# A minibinder for CSS2, read through its side chains

The target is a secreted protein CSS2 C-terminal domain-containing protein from Pleosporineae: MRFQLVHILCLLGTAEALAIGDYEKRHSSGEEYGLGKDIAAPLEARRDIELAAGFVSQGATATLAIVSIANYLAVYIKGQSDVNSCSVISGNVDGAAWQYYATTSGPKCDTTSETKTIENAVERELKWMQENGYDSACFKMDHGGTWEGHLKIAFNGKPIASDTQCNSLKYIDL

The starting design is a 73-residue minibinder: QMTEEEVFRRLADFLDENPPPPDEQGRQERRQVLQDAIAAMEQGEDPEEALQEALDEADRVRAESERRERERQ

Co-folded model of the target and the binder:
């Protein structure tokens, strides 16, 4: 039949133009606005990423292509890091609506984490959702440096949670 | 035929093996080249060919980025 990237079609053909208006973003591609201060980072690329979850909702889940979704998201998350973007990006993959942005306690929204490390973190998040019967979740990712990744995922046609909703529950370590 | 998982695994490997280009223009161009390749595959282009062309173009983008950086000192 057709190549399995059919699941990706929702990402580029339509979803990239569907920036969430409530977040007041210029465009999904984001704009670079870091302060330009270089910080000598430790070898954080080899560290495990610590995960926390905030707001969740329960719902029936479809069969999840966890590895495929995690690979996809890791490429996009690393793509934002590579351009040092703090801007929000969003899309759809394999029935999941998603949104990502980085925040930082330093001058740049990049991470030294390798893409493979980010993929493993997203796999852990998706497995956690599946194990608990969650079809919507807000996640934070960090590695002890200045970068903090915010990933929101929603299945079943649910809207992406707002930051207010995400923070309505205290984040708990995964 | 290449699967979705294989495509993104190769993209992840590329990103981890090839640091971002040194200037802002090069970094933005590389991101766009890779995103255009994904879109091309979604439009039905052969994934292996589209991916290889994108990786080759990303290498050209890096080379030009490095040339611009040398010219700035």
């Amino acid at each position: 039949m057709r190549f399995q990237l059919v699941h990706i079609l929702c990402l580029l053909g339509t979803a990239e133009a569907l920036a969430i208006g409530d977040y007041e973003k210029r465009h999904s591609s984001g704009e670079e606005y870091g302060l330009g201060k270089d910080i000598a980072a430790p070898l954080e690329a080899r560290r495990d990423i610590e995960l926390a979850a905030g707001f969740v909702s329960q719902g029936a889940t479809a069969t999840l292509a966890i590895v495929s979704i995690a690979n996809y998201l890791a490429v996009y998350i690393k793509g934002q890091s590579d351009v040092n973007s703090c801007s929000v990006i969003s899309g759809n993959v394999d029935g999941a609506a998603w949104q990502y942005y980085a925040t930082t306690s330093g001058p740049k929204c990049d991470t030294t984490s390798e893409t493979k490390t980010i993929e493993n973190a997203v796999e852990r998040e998706l497995k956690w959702m599946q194990e608990n019967g969650y079809d919507s979740a807000c996640f934070k990712m960090d590695h002890g440096g200045t970068w903090e990744g915010h990933l929101k995922i929603a299945f079943n046609g649910k809207p992406i949670a707002s930051d207010t909703q995400c923070n309505s529950l205290k984040y708990i370590d995964l | 035929q290449m699967t979705e998982e294989e495509v993104f695994r190769r993209l992840a490997d590329f990103l981890d093996e090839n640091p971002p280009p040194p200037d802002e223009q090069g970094r933005q161009e590389r991101r766009q080249v890779l995103q255009d390749a994904i879109a091309a595959m979604e439009q039905g282009e052969d994934p292996e060919e589209a991916l290889q062309e994108a990786l080759d173009e990303a290498d050209r983008v890096r080379a030009e980025s490095e040339r611009r950086e040398r010219e700035r000192q």

The site follows a helical stretch of the target from V67 to V83, with Y72, V75 and Y76 offering a largely nonpolar middle. The binder lays two helices against it, and the first also reaches target E114, T115 and K116. Every structure here is computed, and every effect on binding is a prediction about the modelled interface rather than a measurement.

## The connecting loop and the first helix

Does binder P20→M lose or gain affinity relative to the starting design, our first running best? It is predicted to lose a great deal. The loop proline rests against target D82, whereas the methionine variant cannot be placed reliably. Proline restricts the backbone, so it may hold the loop in a useful shape.

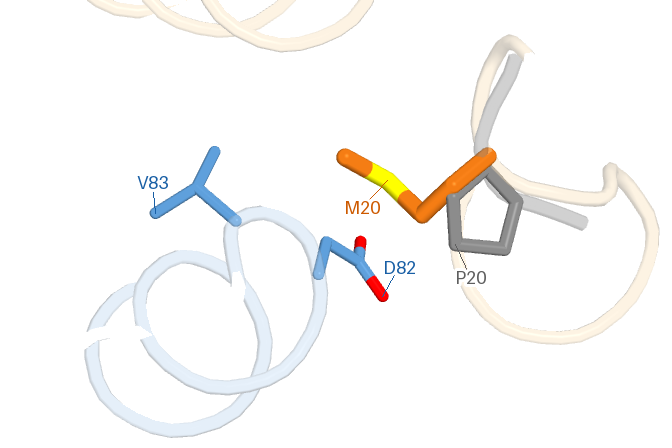
P20→M is overlaid on the earlier pose near target D82 and V83, with the old side chain gray, the new one orange and target residues blue. The close-ups each come from a single predicted structure, whose polar contacts are dashed; a bond that most other predictions lack is treated as absent in the text.

Can we order V7→I with D16→E without worrying about losing binding? No, predicted binding drops sharply, leaving no dependable pose. Binder V7 has no consistent partner, but D16 hydrogen-bonds to target T115 and to the backbone of T115 and K116. The longer glutamate may overshoot that arrangement, though the substitutions cannot be judged separately.

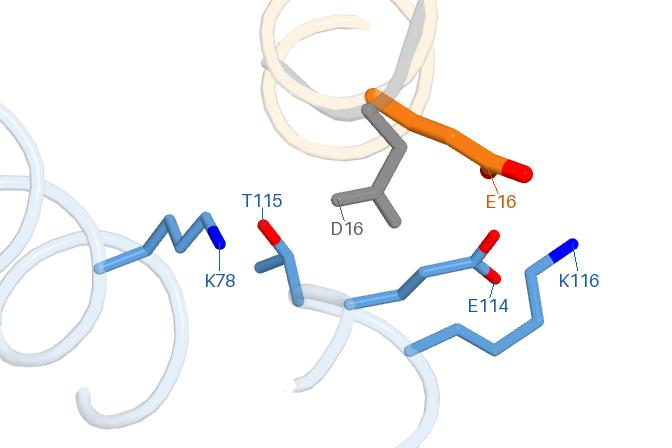
D16→E is overlaid on the earlier pose beside target K78, E114, T115 and K116.

Does binder L11→A damage the interface? No, it is predicted to benefit binding, and it becomes the running best. Alanine still meets target V75, as leucine did. The binder shifts, its E4 forming a salt bridge with target R2 and its R27 reaching target V83. Perhaps the smaller side chain lets the helices settle more comfortably.

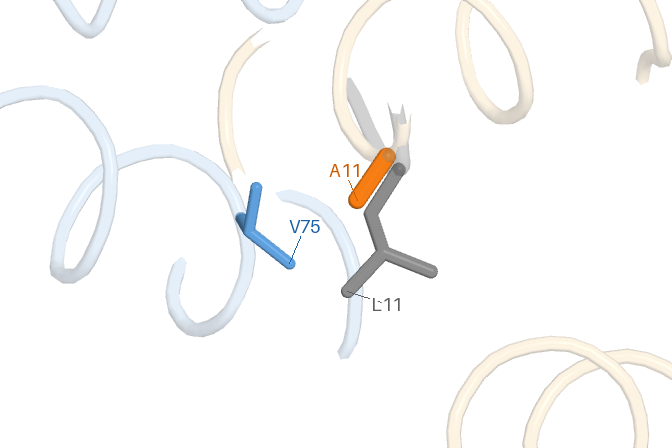
L11→A is shown with target V75.

Will L15→Y let the binder engage the target more strongly? No, far less strongly in the prediction. Leucine lies against target V75 and K78; tyrosine keeps K78 but trades V75 for target L12, G79 and D82. New contacts appear elsewhere, yet binder F8 leaves target N71 and binder Q28 leaves target V83. The bulky ring plausibly pushes the binder out of register.

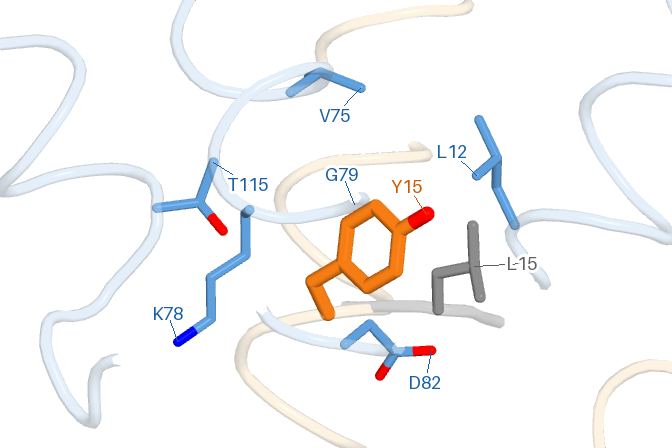
L15→Y is shown in the new pose among target L12, V75, K78, G79 and D82.

## Where the two helices meet the target

Does the variant with binder R27→Y and E42→K lose or gain affinity relative to the running best? It is expected to lose heavily. R27 leans on target V83 and E42 only grazes target V6; after the substitutions, no trustworthy placement emerges. Either a rigid ring replacing flexible arginine or the charge reversal could be responsible.

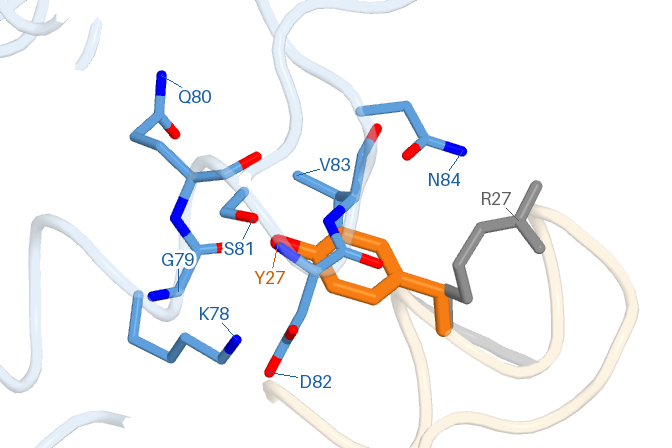
R27→Y is overlaid on the earlier pose along target K78 through N84.

Can we order F8→W with E42→Y and expect to keep binding? No, computed binding drops. Binder F8, on the first helix, nestles among target N71, Y72, V75 and Y76. Tryptophan keeps all but Y76, while binder Y42 reaches target Y72 and V93 in a different pose. The larger rings may favor a poorer seating, but neither is tested alone.

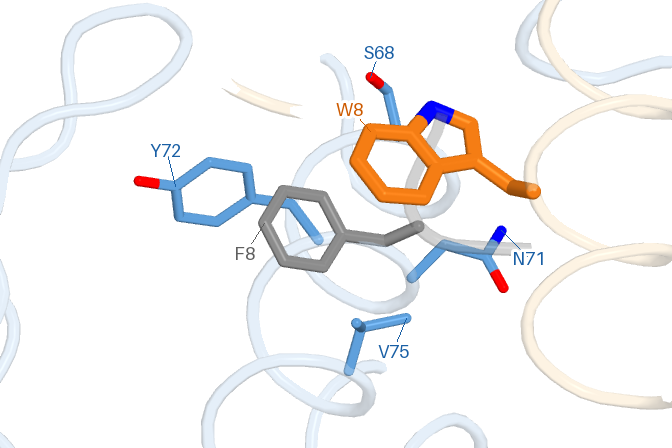
F8→W is shown in the new pose with target S68, N71, Y72 and V75.

Do binder E4→K and R31→L damage the interface? No, predicted binding holds, and the running best stays as it is. Position 4 exchanges a salt bridge with target R2 for one with target D94, formerly a like-charged neighbor. Position 31 gives up its hydrogen bond to target Q80 but touches G79 and still meets V83. Gains and losses may cancel.

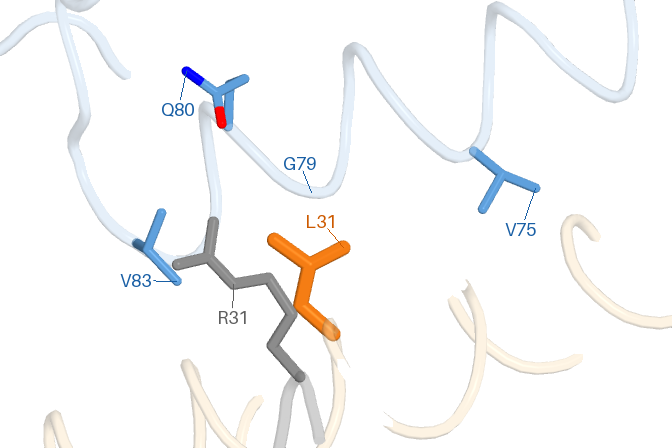
R31→L is shown with target V75, G79, Q80 and V83.

Will F8→L give the binder a stronger hold? No, the modelled hold is much weaker. Leucine retains target N71 and Y72 but no longer reaches V75 or Y76. Being hydrophobic seems insufficient here; a broad, flat ring probably fits this surface better than a branched chain.

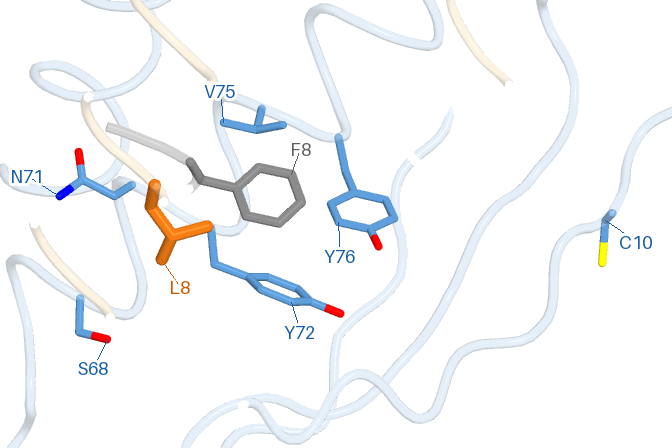
F8→L is shown with target N71, Y72, V75 and Y76.

Does binder E42→H lose or gain affinity? It loses predicted affinity. Glutamate merely brushes target V6, and histidine finds no lasting partner, so local contacts explain little. As the pose shifts, binder E4 parts from target R2 and binder R31 loses its hydrogen bond to target Q80, suggesting an indirect effect.

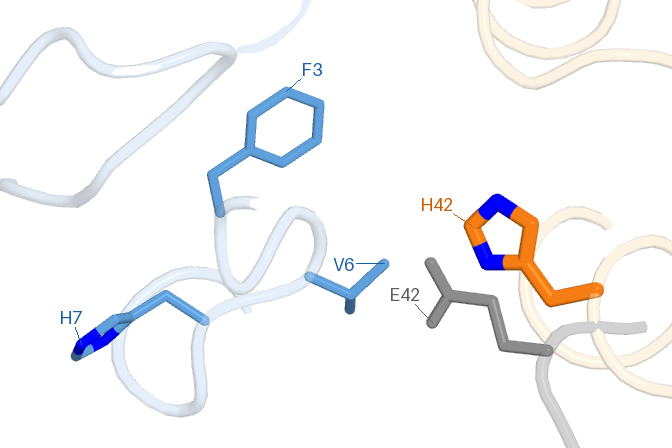
E42→H is shown near target F3, V6 and H7.

Can we order binder E42→D without fear of losing binding? Yes, binding is expected to hold steady, though the substitution is not carried forward. Aspartate makes no regular target contact, so its edge over histidine may lie in keeping the negative charge. The bridge from binder E4 to target R2 disappears here too, which suggests it is dispensable.

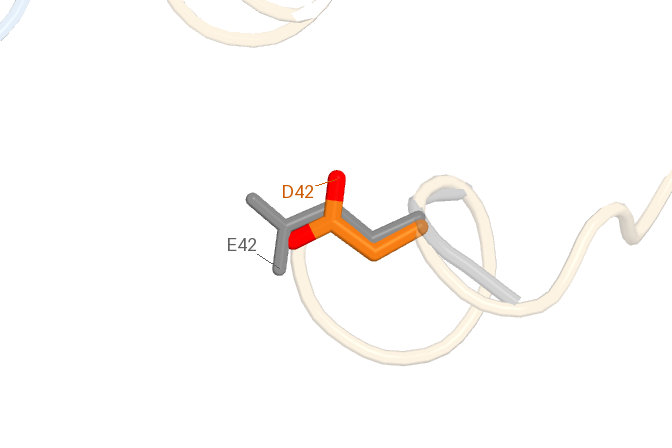
E42→D is shown in the new pose, with no target residue close enough to draw.

## The polar contacts flanking the loop

Does binder R30→Y damage the interface? Yes, predicted binding suffers badly. Arginine, on the second helix, forms a salt bridge with target D82, and the tyrosine variant has no convincing pose. A neutral ring cannot supply that charge pairing, which is the likely cost.

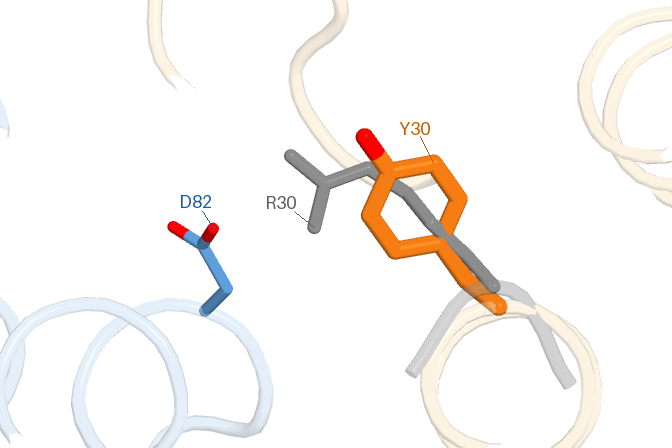
R30→Y is overlaid on the earlier pose beside target D82.

Will D16→F let the binder engage more strongly? No, far less strongly by computation, and its placement becomes uncertain. Binder D16 sits near the like charge of target E114, but phenylalanine removes that repulsion at the price of a side chain able to hydrogen-bond with target T115 and K116. Those bonds appear to matter more.

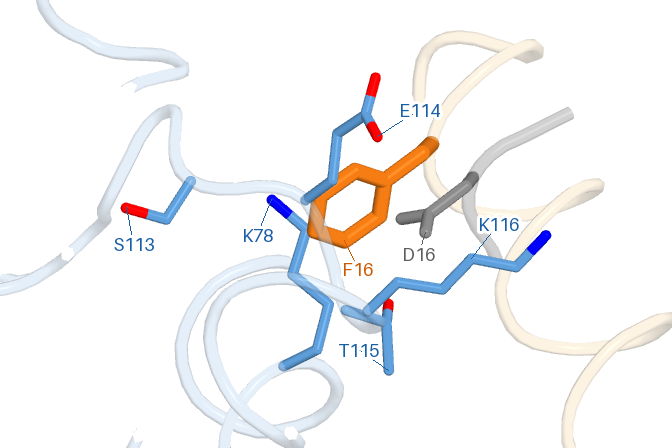
D16→F is overlaid on the earlier pose near target E114, T115 and K116.

## Around target S68, Y72 and V83

Does binder F8→S lose or gain affinity relative to the running best? The prediction is a large loss. Small, polar serine only skims target N71, Y72 and V75, where phenylalanine sat snugly. Binder R9 and R27 pick up hydrogen bonds, but these apparently cannot replace the ring's packing.

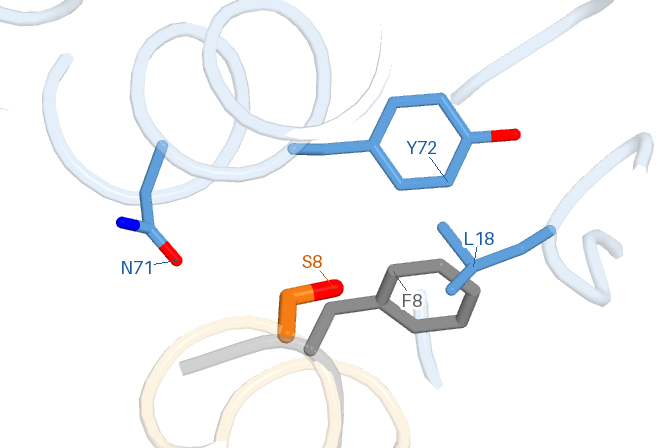
F8→S is shown in the new pose with target L18, N71 and Y72.

Can we order binder E4→Q with A37→L without worrying about binding? Yes, binding is predicted to improve, and both join L11→A in the running best. Glutamine gives up the bridge to target R2 and lightly touches target S68 and D94, without repelling the latter. Position 37 has no stable target contact before or after, so leucine might act within the binder.

In the shifted pose, binder R9, L15 and R27 gain contacts with target N71, T115 and D82, respectively, while binder F8 and A11 release target V75. Neither substitution can claim the benefit alone.

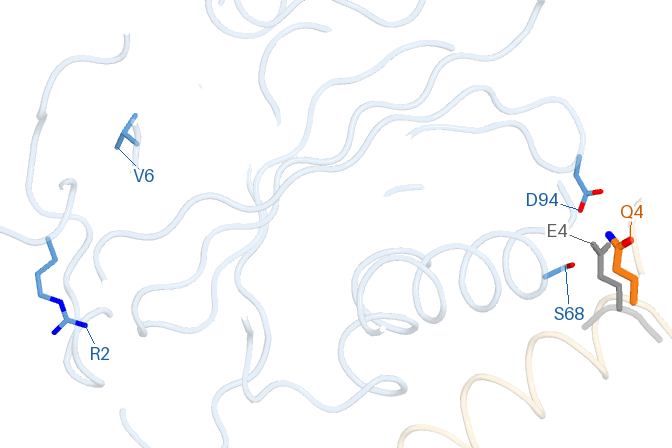
E4→Q is shown with target R2, V6, S68 and D94.

Do binder Q4→N and Q28→M harm the interface? No, modelled binding holds, and the running best is unchanged. The shorter asparagine drops glutamine's faint contacts, while methionine rests on target V83 as binder Q28 did. Both positions seem to allow some latitude.

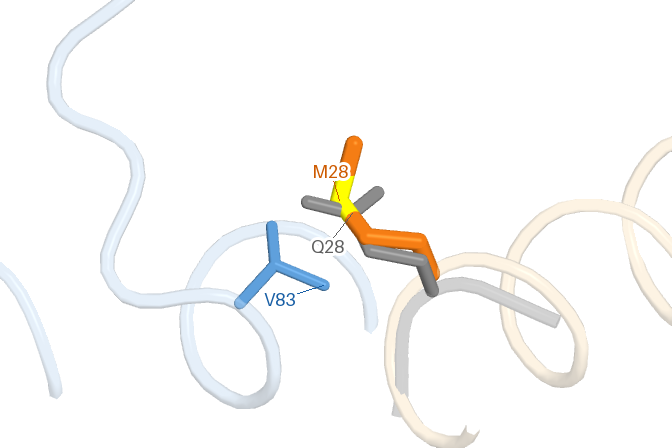
Q28→M is shown with target V83.

Will E5→I let the binder engage the target more strongly? No, it is predicted to engage far less strongly. Both side chains lie against target V67 and S68, so local contacts do not explain the drop. Elsewhere, binder R9 leaves target N71 and binder R27 loses its bond to the backbone of target D82. Isoleucine, branched close to the backbone, may reseat the first helix.

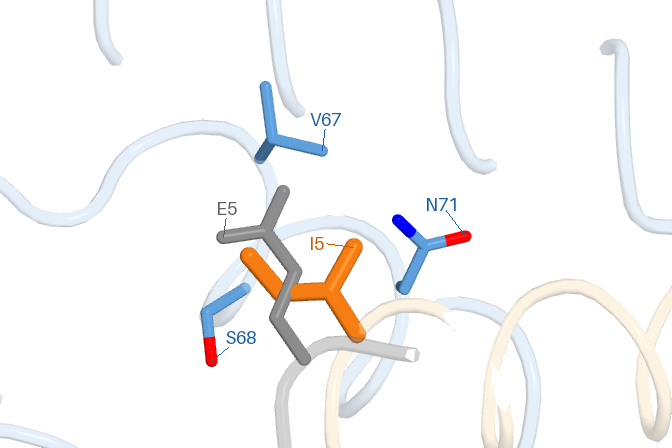
E5→I is shown with target V67, S68 and N71.

Does the variant with binder D16→E and I38→E lose or gain affinity? It loses greatly in the prediction, with no reliable pose. I38, on the second helix, covers target Y72, V75 and Y76, where burying a charge should be costly. However, D16→E may disturb the hydrogen bonds to target T115 and K116, and it also appears in an earlier poor variant, so the blame cannot be divided.

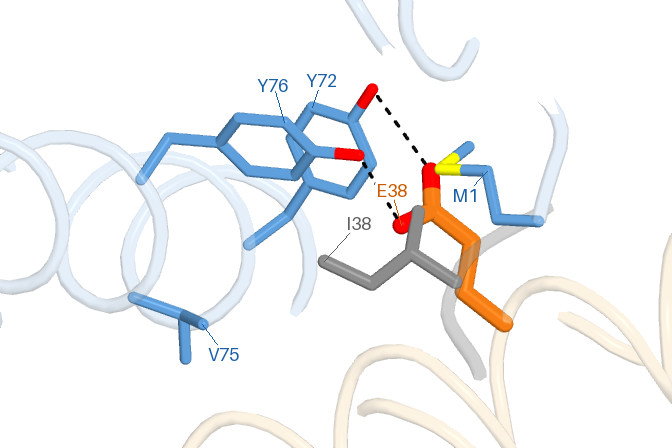
I38→E is shown with target Y72, V75 and Y76.

## The whole interface

The best design overall carries E4→Q, L11→A and A37→L. It is predicted to bind far better than the starting design, through a confidently modelled interface.

Its sequence is: QMTQEEVFRRAADFLDENPPPPDEQGRQERRQVLQDLIAAMEQGEDPEEALQEALDEADRVRAESERRERERQ

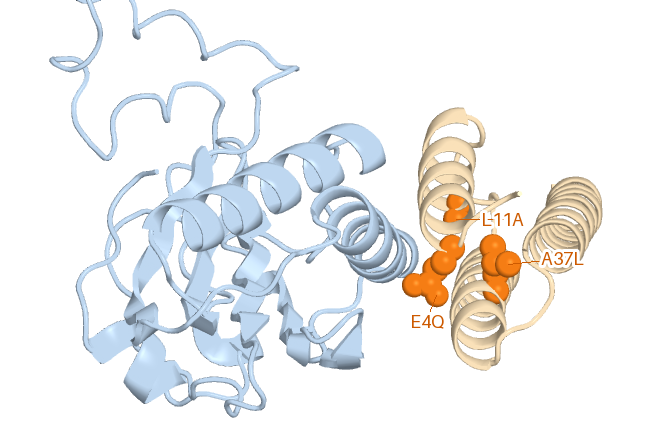
The final complex shows the target in pale blue and the binder in pale orange, with side chains that differ from the start as orange spheres.

What, then, does this target want from a binder? The predictions favor a nonpolar center: binder F8 against target N71 and Y72, binder L15 against target V75, K78 and T115, and binder I38 over target Y72, V75 and Y76. Size matters, with phenylalanine preferred at 8, leucine over tyrosine at 15, and alanine over leucine at 11.

Beside that center, they favor a short acidic side chain at binder 16 to hydrogen-bond with target T115 and K116, arginine at 30 to pair with target D82, and proline at 20 in the loop. Glutamate suits binder position 5 and either acid suits 42. Positions 4, 28 and 31 look more tolerant, though the evidence comes only from paired substitutions.

The predictions argue against shrinking binder F8, placing aromatic rings at 15, 16 or 30, or putting methionine at 20 or isoleucine at 5. With less certainty about the individual cause, they also discourage lengthening D16 and bringing a charge to position 38.